Biochemist: The target is a small secreted protein from Aspergillus, and the starting design is a 70-residue minibinder.

Target: MQLSIVTLLLSAAAPLTAAWNVTAYSNSDCTGYVTSLEGDKVYGCYWLTGVKDIKAMKASDVPEGWRFIAASGTGCDKFLLSGGDGCYTQGQGFQSFTLVGPS

Starting design: DEAQKEFVREFFNSVVNASRKAETKEEKREILEIGKAALERMLSEQEDEEVRRMLRKYIRMLEEMLEELN

The predicted pose of the binder on its target:
Amino acid sequence: MQLSIVTLLLSAAAPLTAAWNVTAYSNSDCTGYVTSLEGDKVYGCYWLTGVKDIKAMKASDVPEGWRFIAASGTGCDKFLLSGGDGCYTQGQGFQSFTLVGPS
Amino acid sequence: DEAQKEFVREFFNSVVNASRKAETKEEKREILEIGKAALERMLSEQEDEEVRRMLRKYIRMLEEMLEELN
């Protein structure tokens, strides 16, 4: 009785705000799950603590017109990669990310 | 370096533009506060003095915009 309604409610109520997902991986092909974060805000700087050797980040459900920006430093700094949904990798790895809307 | 400066400038401009497009004072405040906190995080990790100067300037500008919103 309580189970299937959750899917319907999430589809109708929760998607009123965009809910992006960023998942960090230990392998460059977006395998080897380490951690993930979901959110609905832009312009925050999100950083990883207590983990290292993050080789890839996968962005999902990035709203149209927004950009995911991943960085090798812990302050959304140093070597940056950006784009929409997808798997991102670089030799310097990643320790932080942000999302920005259209400028 | 130039890539960092370009990113910081574009990030700041995007925050300001989003706040101006927001419909309510509460949304504007939230955008500006989140953007300011992100710039502060960037500043706490940044080593390049020129980029640090840009970050401090943009943080001050966001503070002024938040004060005007009150």

How does the binder sit?

Structural biologist: All structures and effects on binding here are computed, with nothing measured. Helix 1 lies against target Tyr43 and the hydrophobic strand surface around target Ile69, Leu80 and Val100. Helix 2 follows the target loops spanning Lys41 to Trp47 and Thr74 to Cys76. Each trial alters the binder and is compared with the baseline, the best design so far.

Biochemist: The first trial is p.Phe11Trp, in helix 1, where phenylalanine rests against target Tyr43 and Val100. What happens?

Structural biologist: Predicted affinity is far lower. The variant cannot be placed reliably, so its contacts offer no explanation.

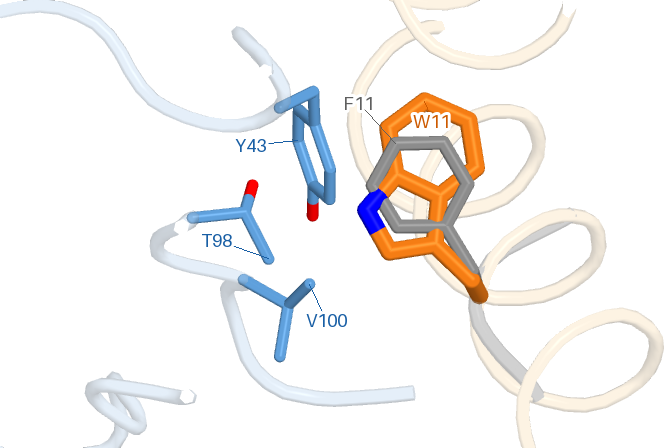
The p.Phe11Trp variant overlaid on the baseline pose, with the old side chain gray, the new one orange, and target Tyr43, Thr98 and Val100 blue. Throughout, dashed lines are the polar contacts of just the one model drawn; the text counts only contacts that most of the models share.

Biochemist: In helix 2, binder Glu30 forms a salt bridge with target Lys41. What about p.Glu30Gln?

Structural biologist: It is predicted to diminish binding, and the pose is uncertain. Glutamine is similar in size but neutral, which suggests the charge matters.

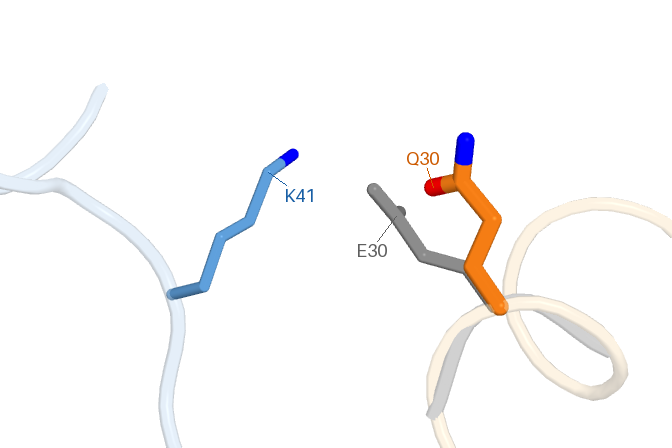
The p.Glu30Gln variant overlaid on the baseline pose, beside target Lys41.

Biochemist: And p.Phe11Trp with p.Asn17Ser? Besides the ring against target Tyr43 and Val100, that changes a helix 1 asparagine grazing target Ser103.

Structural biologist: The pair is strongly disfavored by the calculation, with no dependable pose. Tryptophan alone fared similarly, so serine's effect is unclear.

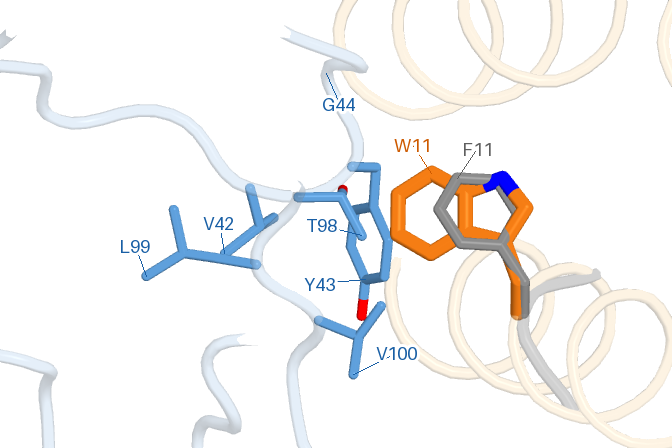
The p.Phe11Trp substitution from this pair, overlaid near target Tyr43, Thr98 and Val100.

Biochemist: Binder Gln4 touches target Asp77 and hydrogen-bonds to the backbone of target Lys78. Binder Arg41 lies against target Cys45 and Trp47 and bonds to the backbone of target Thr74. What do p.Gln4Arg and p.Arg41Tyr do together?

Structural biologist: That variant is expected to be a much weaker binder. Its placement is unresolved. Either substitution could remove a hydrogen bond to the target backbone, and their effects cannot be separated.

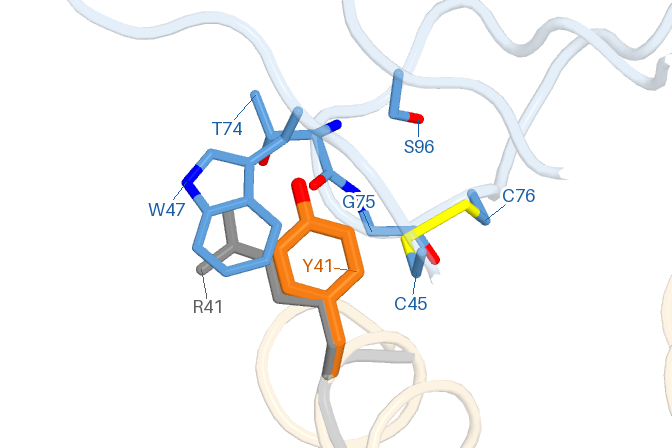
The p.Arg41Tyr substitution overlaid near target Cys45, Trp47 and Thr74.

Biochemist: What about p.Phe11Asn with p.Glu30Leu, changing both the ring against target Tyr43 and Val100 and the partner of target Lys41?

Structural biologist: Together they are predicted to be very harmful, and no clear pose emerges. Losing aromatic packing, the salt bridge or both could be responsible.

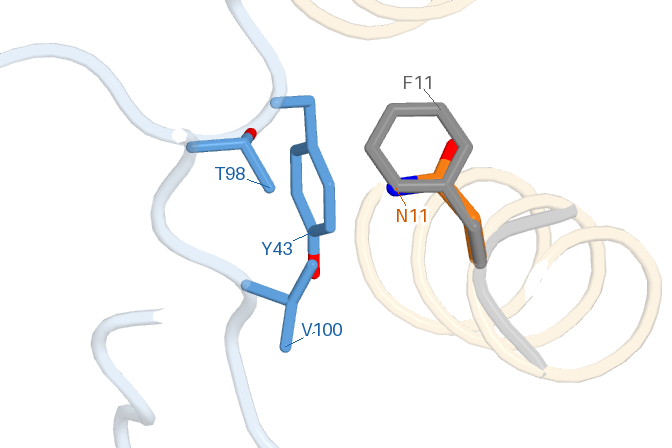
The p.Phe11Asn substitution overlaid near target Tyr43, Thr98 and Val100.

Biochemist: Binder Glu45, in helix 2, touches target Thr74 and Gly75 and hydrogen-bonds to that threonine. How does p.Glu45Ala fare?

Structural biologist: It is predicted to boost binding and joins the baseline. Alanine only brushes target Thr74, Gly75 and Asp77, but binder Arg41 gains a further hydrogen bond to target Thr74. A small neighbor may let the arginine settle against this loop.

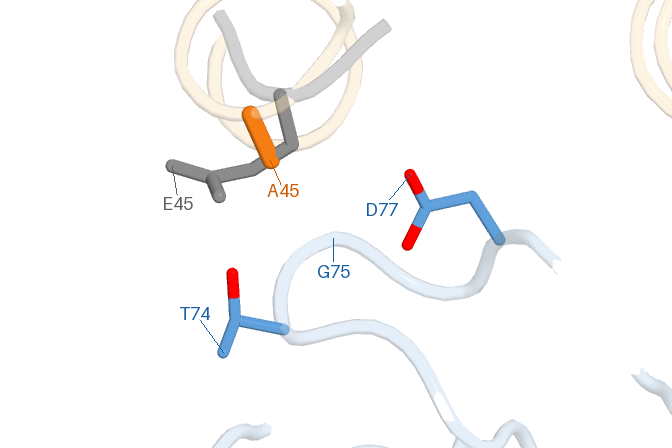
The p.Glu45Ala substitution beside target Thr74, Gly75 and Asp77.

Biochemist: And p.Gly35Ala, at a helix 2 glycine that scarcely reaches target Tyr43?

Structural biologist: Predicted affinity is higher, so this is carried forward too. Contact with target Tyr43 stays marginal and doesn't explain the gain. Alanine favors helices more than glycine does, so it may steady helix 2.

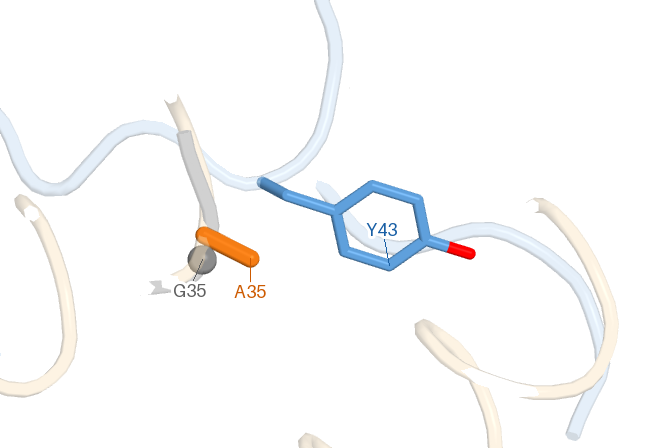
The p.Gly35Ala substitution near target Tyr43.

Biochemist: Binder Ala18 sits against target Tyr43 from helix 1. What does p.Ala18Ile do?

Structural biologist: It is predicted to diminish binding sharply. There is no trustworthy pose, but a bulky, branched side chain may not fit where a methyl group did.

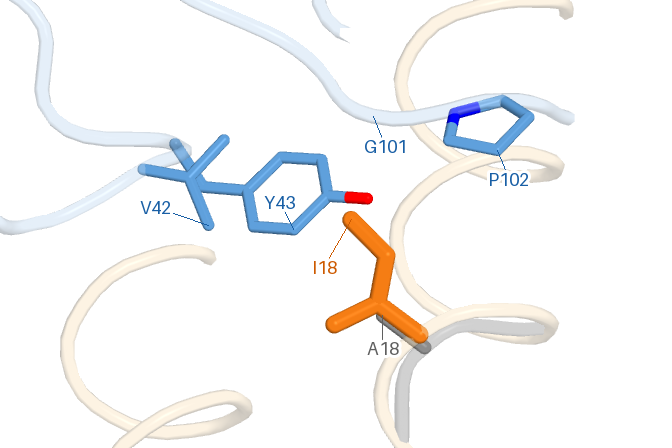
The p.Ala18Ile substitution overlaid near target Val42, Tyr43, Gly101 and Pro102.

Biochemist: How about p.Phe11Ile, at the ring contacting target Tyr43 and Val100?

Structural biologist: The calculation strongly disfavors it and cannot settle on a placement. Hydrophobicity alone seems insufficient, perhaps because this surface suits a broad, flat ring.

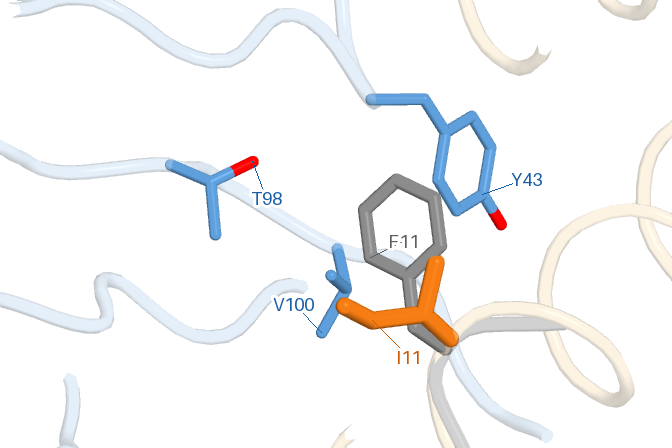
The p.Phe11Ile substitution overlaid near target Tyr43, Thr98 and Val100.

Biochemist: Binder Arg41 now touches target Cys45, Trp47 and Thr74, bonding to that threonine's backbone and side chain. What follows from p.Arg41Val?

Structural biologist: Predicted affinity is much lower, and the pose is doubtful. Valine probably lacks the reach, and its side chain cannot donate hydrogen bonds.

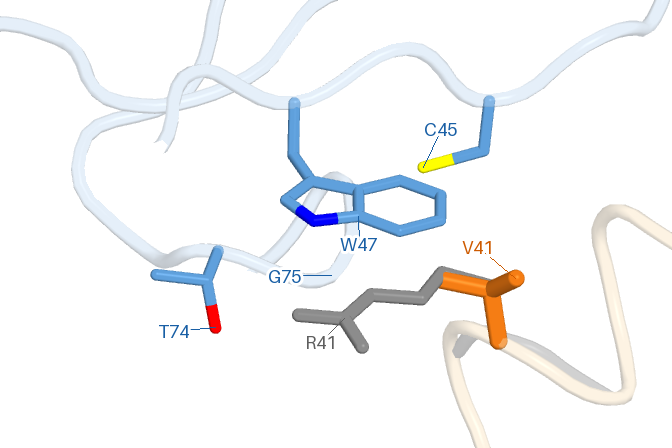
The p.Arg41Val substitution overlaid near target Cys45, Trp47 and Thr74.

Biochemist: In helix 1, binder Glu10 lightly touches target Arg67. What about p.Glu10Arg?

Structural biologist: It is predicted to be very harmful. No reliable pose shows why, though the reversal could turn attraction to target Arg67 into repulsion, even without close contact.

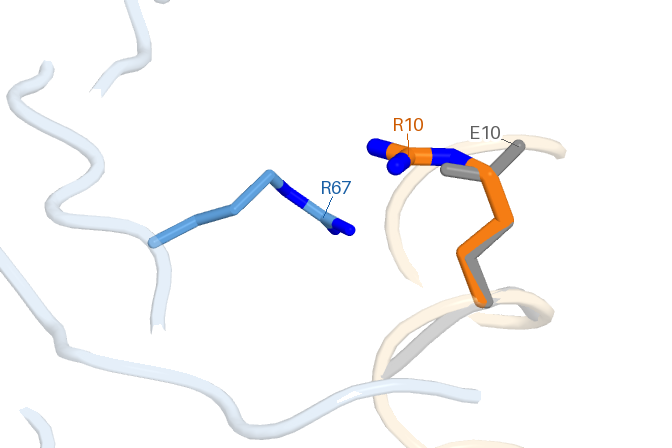
The p.Glu10Arg substitution overlaid near target Arg67.

Biochemist: Next is p.Phe11Trp with p.Asn17Arg. The phenylalanine meets target Tyr43 and Val100, while the asparagine skims target Pro102 and Ser103. How does the pair do?

Structural biologist: This variant is expected to be a stronger binder and becomes the baseline. Binder Trp11 keeps the ring's contacts and adds a hydrogen bond to target Thr98, which its indole NH makes possible. Binder Arg17 just grazes target Ser103, and binder Ile34 loses its packing against target Tyr43. Tryptophan was disfavored earlier, so it may depend on the arginine, the new alanines or both. Neither substitution can take the credit alone.

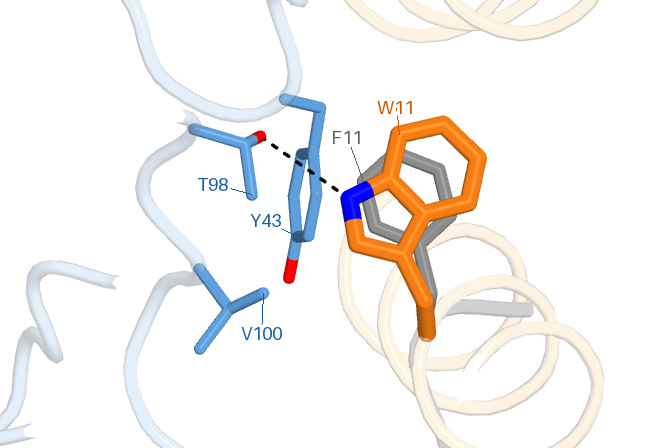
The p.Phe11Trp substitution beside target Tyr43, Thr98 and Val100.

Biochemist: Binder Val15 leans on target Tyr43, and binder Met42 now only brushes target Gly75 and Cys76. What of p.Val15Ile with p.Met42Trp?

Structural biologist: They are predicted to diminish binding greatly, leaving the placement uncertain. Both add bulk, so crowding at either site is plausible.

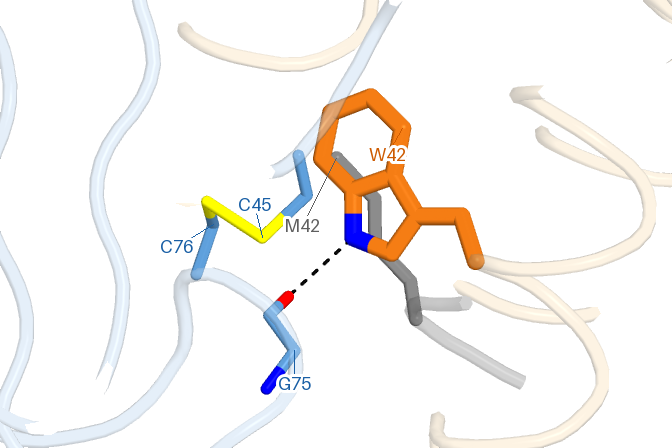
The p.Met42Trp substitution near target Cys45, Gly75 and Cys76.

Biochemist: And p.Ala45Leu, where alanine makes glancing contact with target Thr74, Gly75 and Asp77?

Structural biologist: Predicted affinity is far lower. Leucine rests against target Thr74, but binder Arg41 loses its added hydrogen bond there, and binder Ala38 and Arg41 both lose their packing against target Cys45. Like glutamate, leucine may obstruct its neighbors' fit.

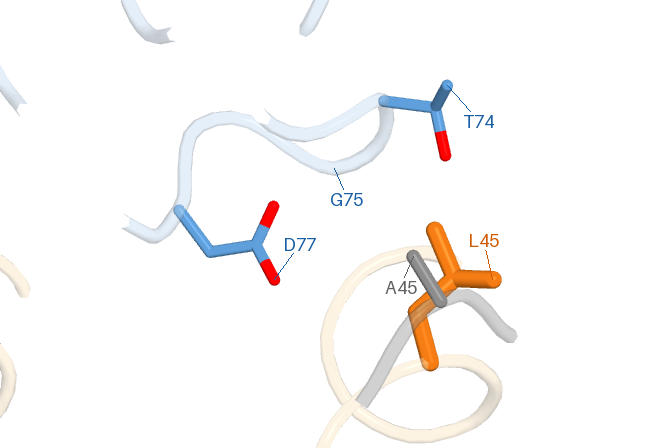
The p.Ala45Leu substitution beside target Thr74, Gly75 and Asp77.

Biochemist: Binder Phe7, in helix 1, covers target Ile69 and Leu80. What does p.Phe7Ser do?

Structural biologist: A much weaker binder is expected, with no convincing pose. Small, polar serine would presumably leave that hydrophobic patch uncovered.

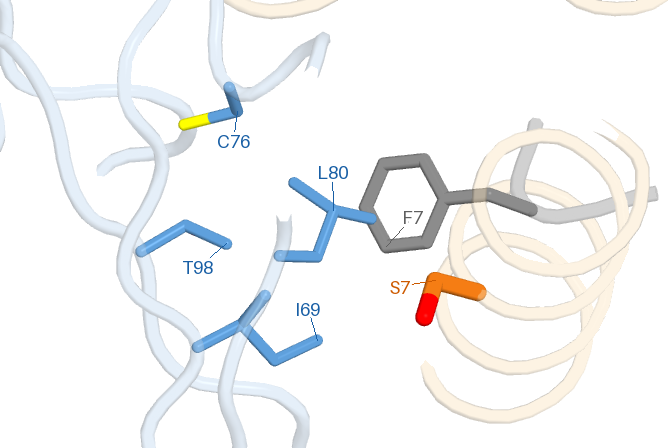
The p.Phe7Ser substitution near target Ile69, Leu80 and Thr98.

Biochemist: Binder Ser14, also in helix 1, nestles against target Tyr43 and hydrogen-bonds to it through both backbone and side chain. What about p.Ser14Val?

Structural biologist: It is heavily disfavored by the calculation. Valine touches target Tyr43 and Ser103, but the hydrogen bonds to that tyrosine disappear, as does the one from binder Trp11 to target Thr98. The small hydroxyl side chain probably helps position the helix.

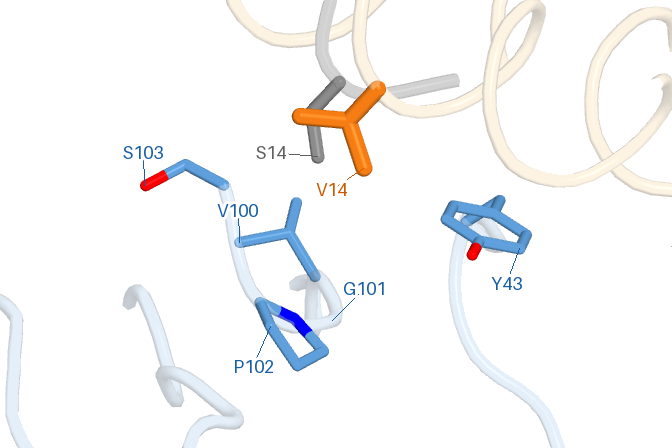
The p.Ser14Val substitution beside target Tyr43, Val100 and Ser103.

Biochemist: Which design ranks highest overall?

Structural biologist: The one carrying p.Phe11Trp, p.Asn17Arg, p.Gly35Ala and p.Glu45Ala. Its predicted affinity is far higher than the starting design's, and its interface is modelled with confidence.

Final design: DEAQKEFVREWFNSVVRASRKAETKEEKREILEIAKAALERMLSAQEDEEVRRMLRKYIRMLEEMLEELN

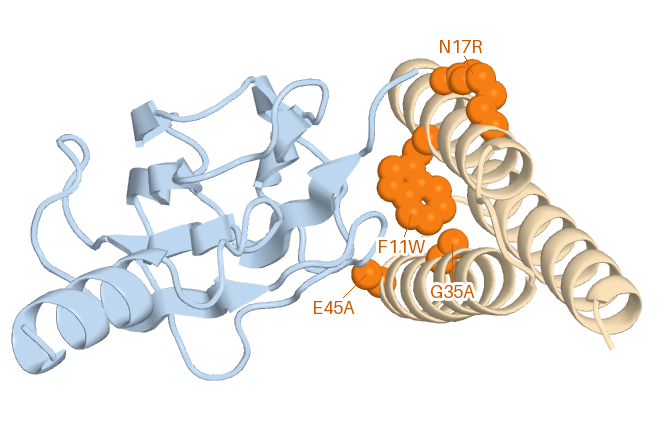
The final complex, with the target pale blue, the binder pale orange and the side chains that differ from the start as orange spheres.

Biochemist: So what does this target want from a binder?

Structural biologist: On helix 1, the predictions favor phenylalanine at 7 over target Ile69 and Leu80, and an aromatic ring at 11 against target Tyr43 and Val100. Tryptophan there is favored only alongside binder Arg17, Ala35 and Ala45. Around target Tyr43, they favor a hydrogen-bonding serine at 14 and a small alanine at 18, with valine retained at 15.

On helix 2, they favor glutamate at 30 for target Lys41, arginine at 41 reaching target Cys45, Trp47 and Thr74, and alanines at 35 and 45. They argue against removing the rings at binder positions 7 and 11, adding bulk at 18 or 45, enlarging 15 and 42 together, placing a positive charge at 10, or giving up the polar contacts at 14, 30 and 41.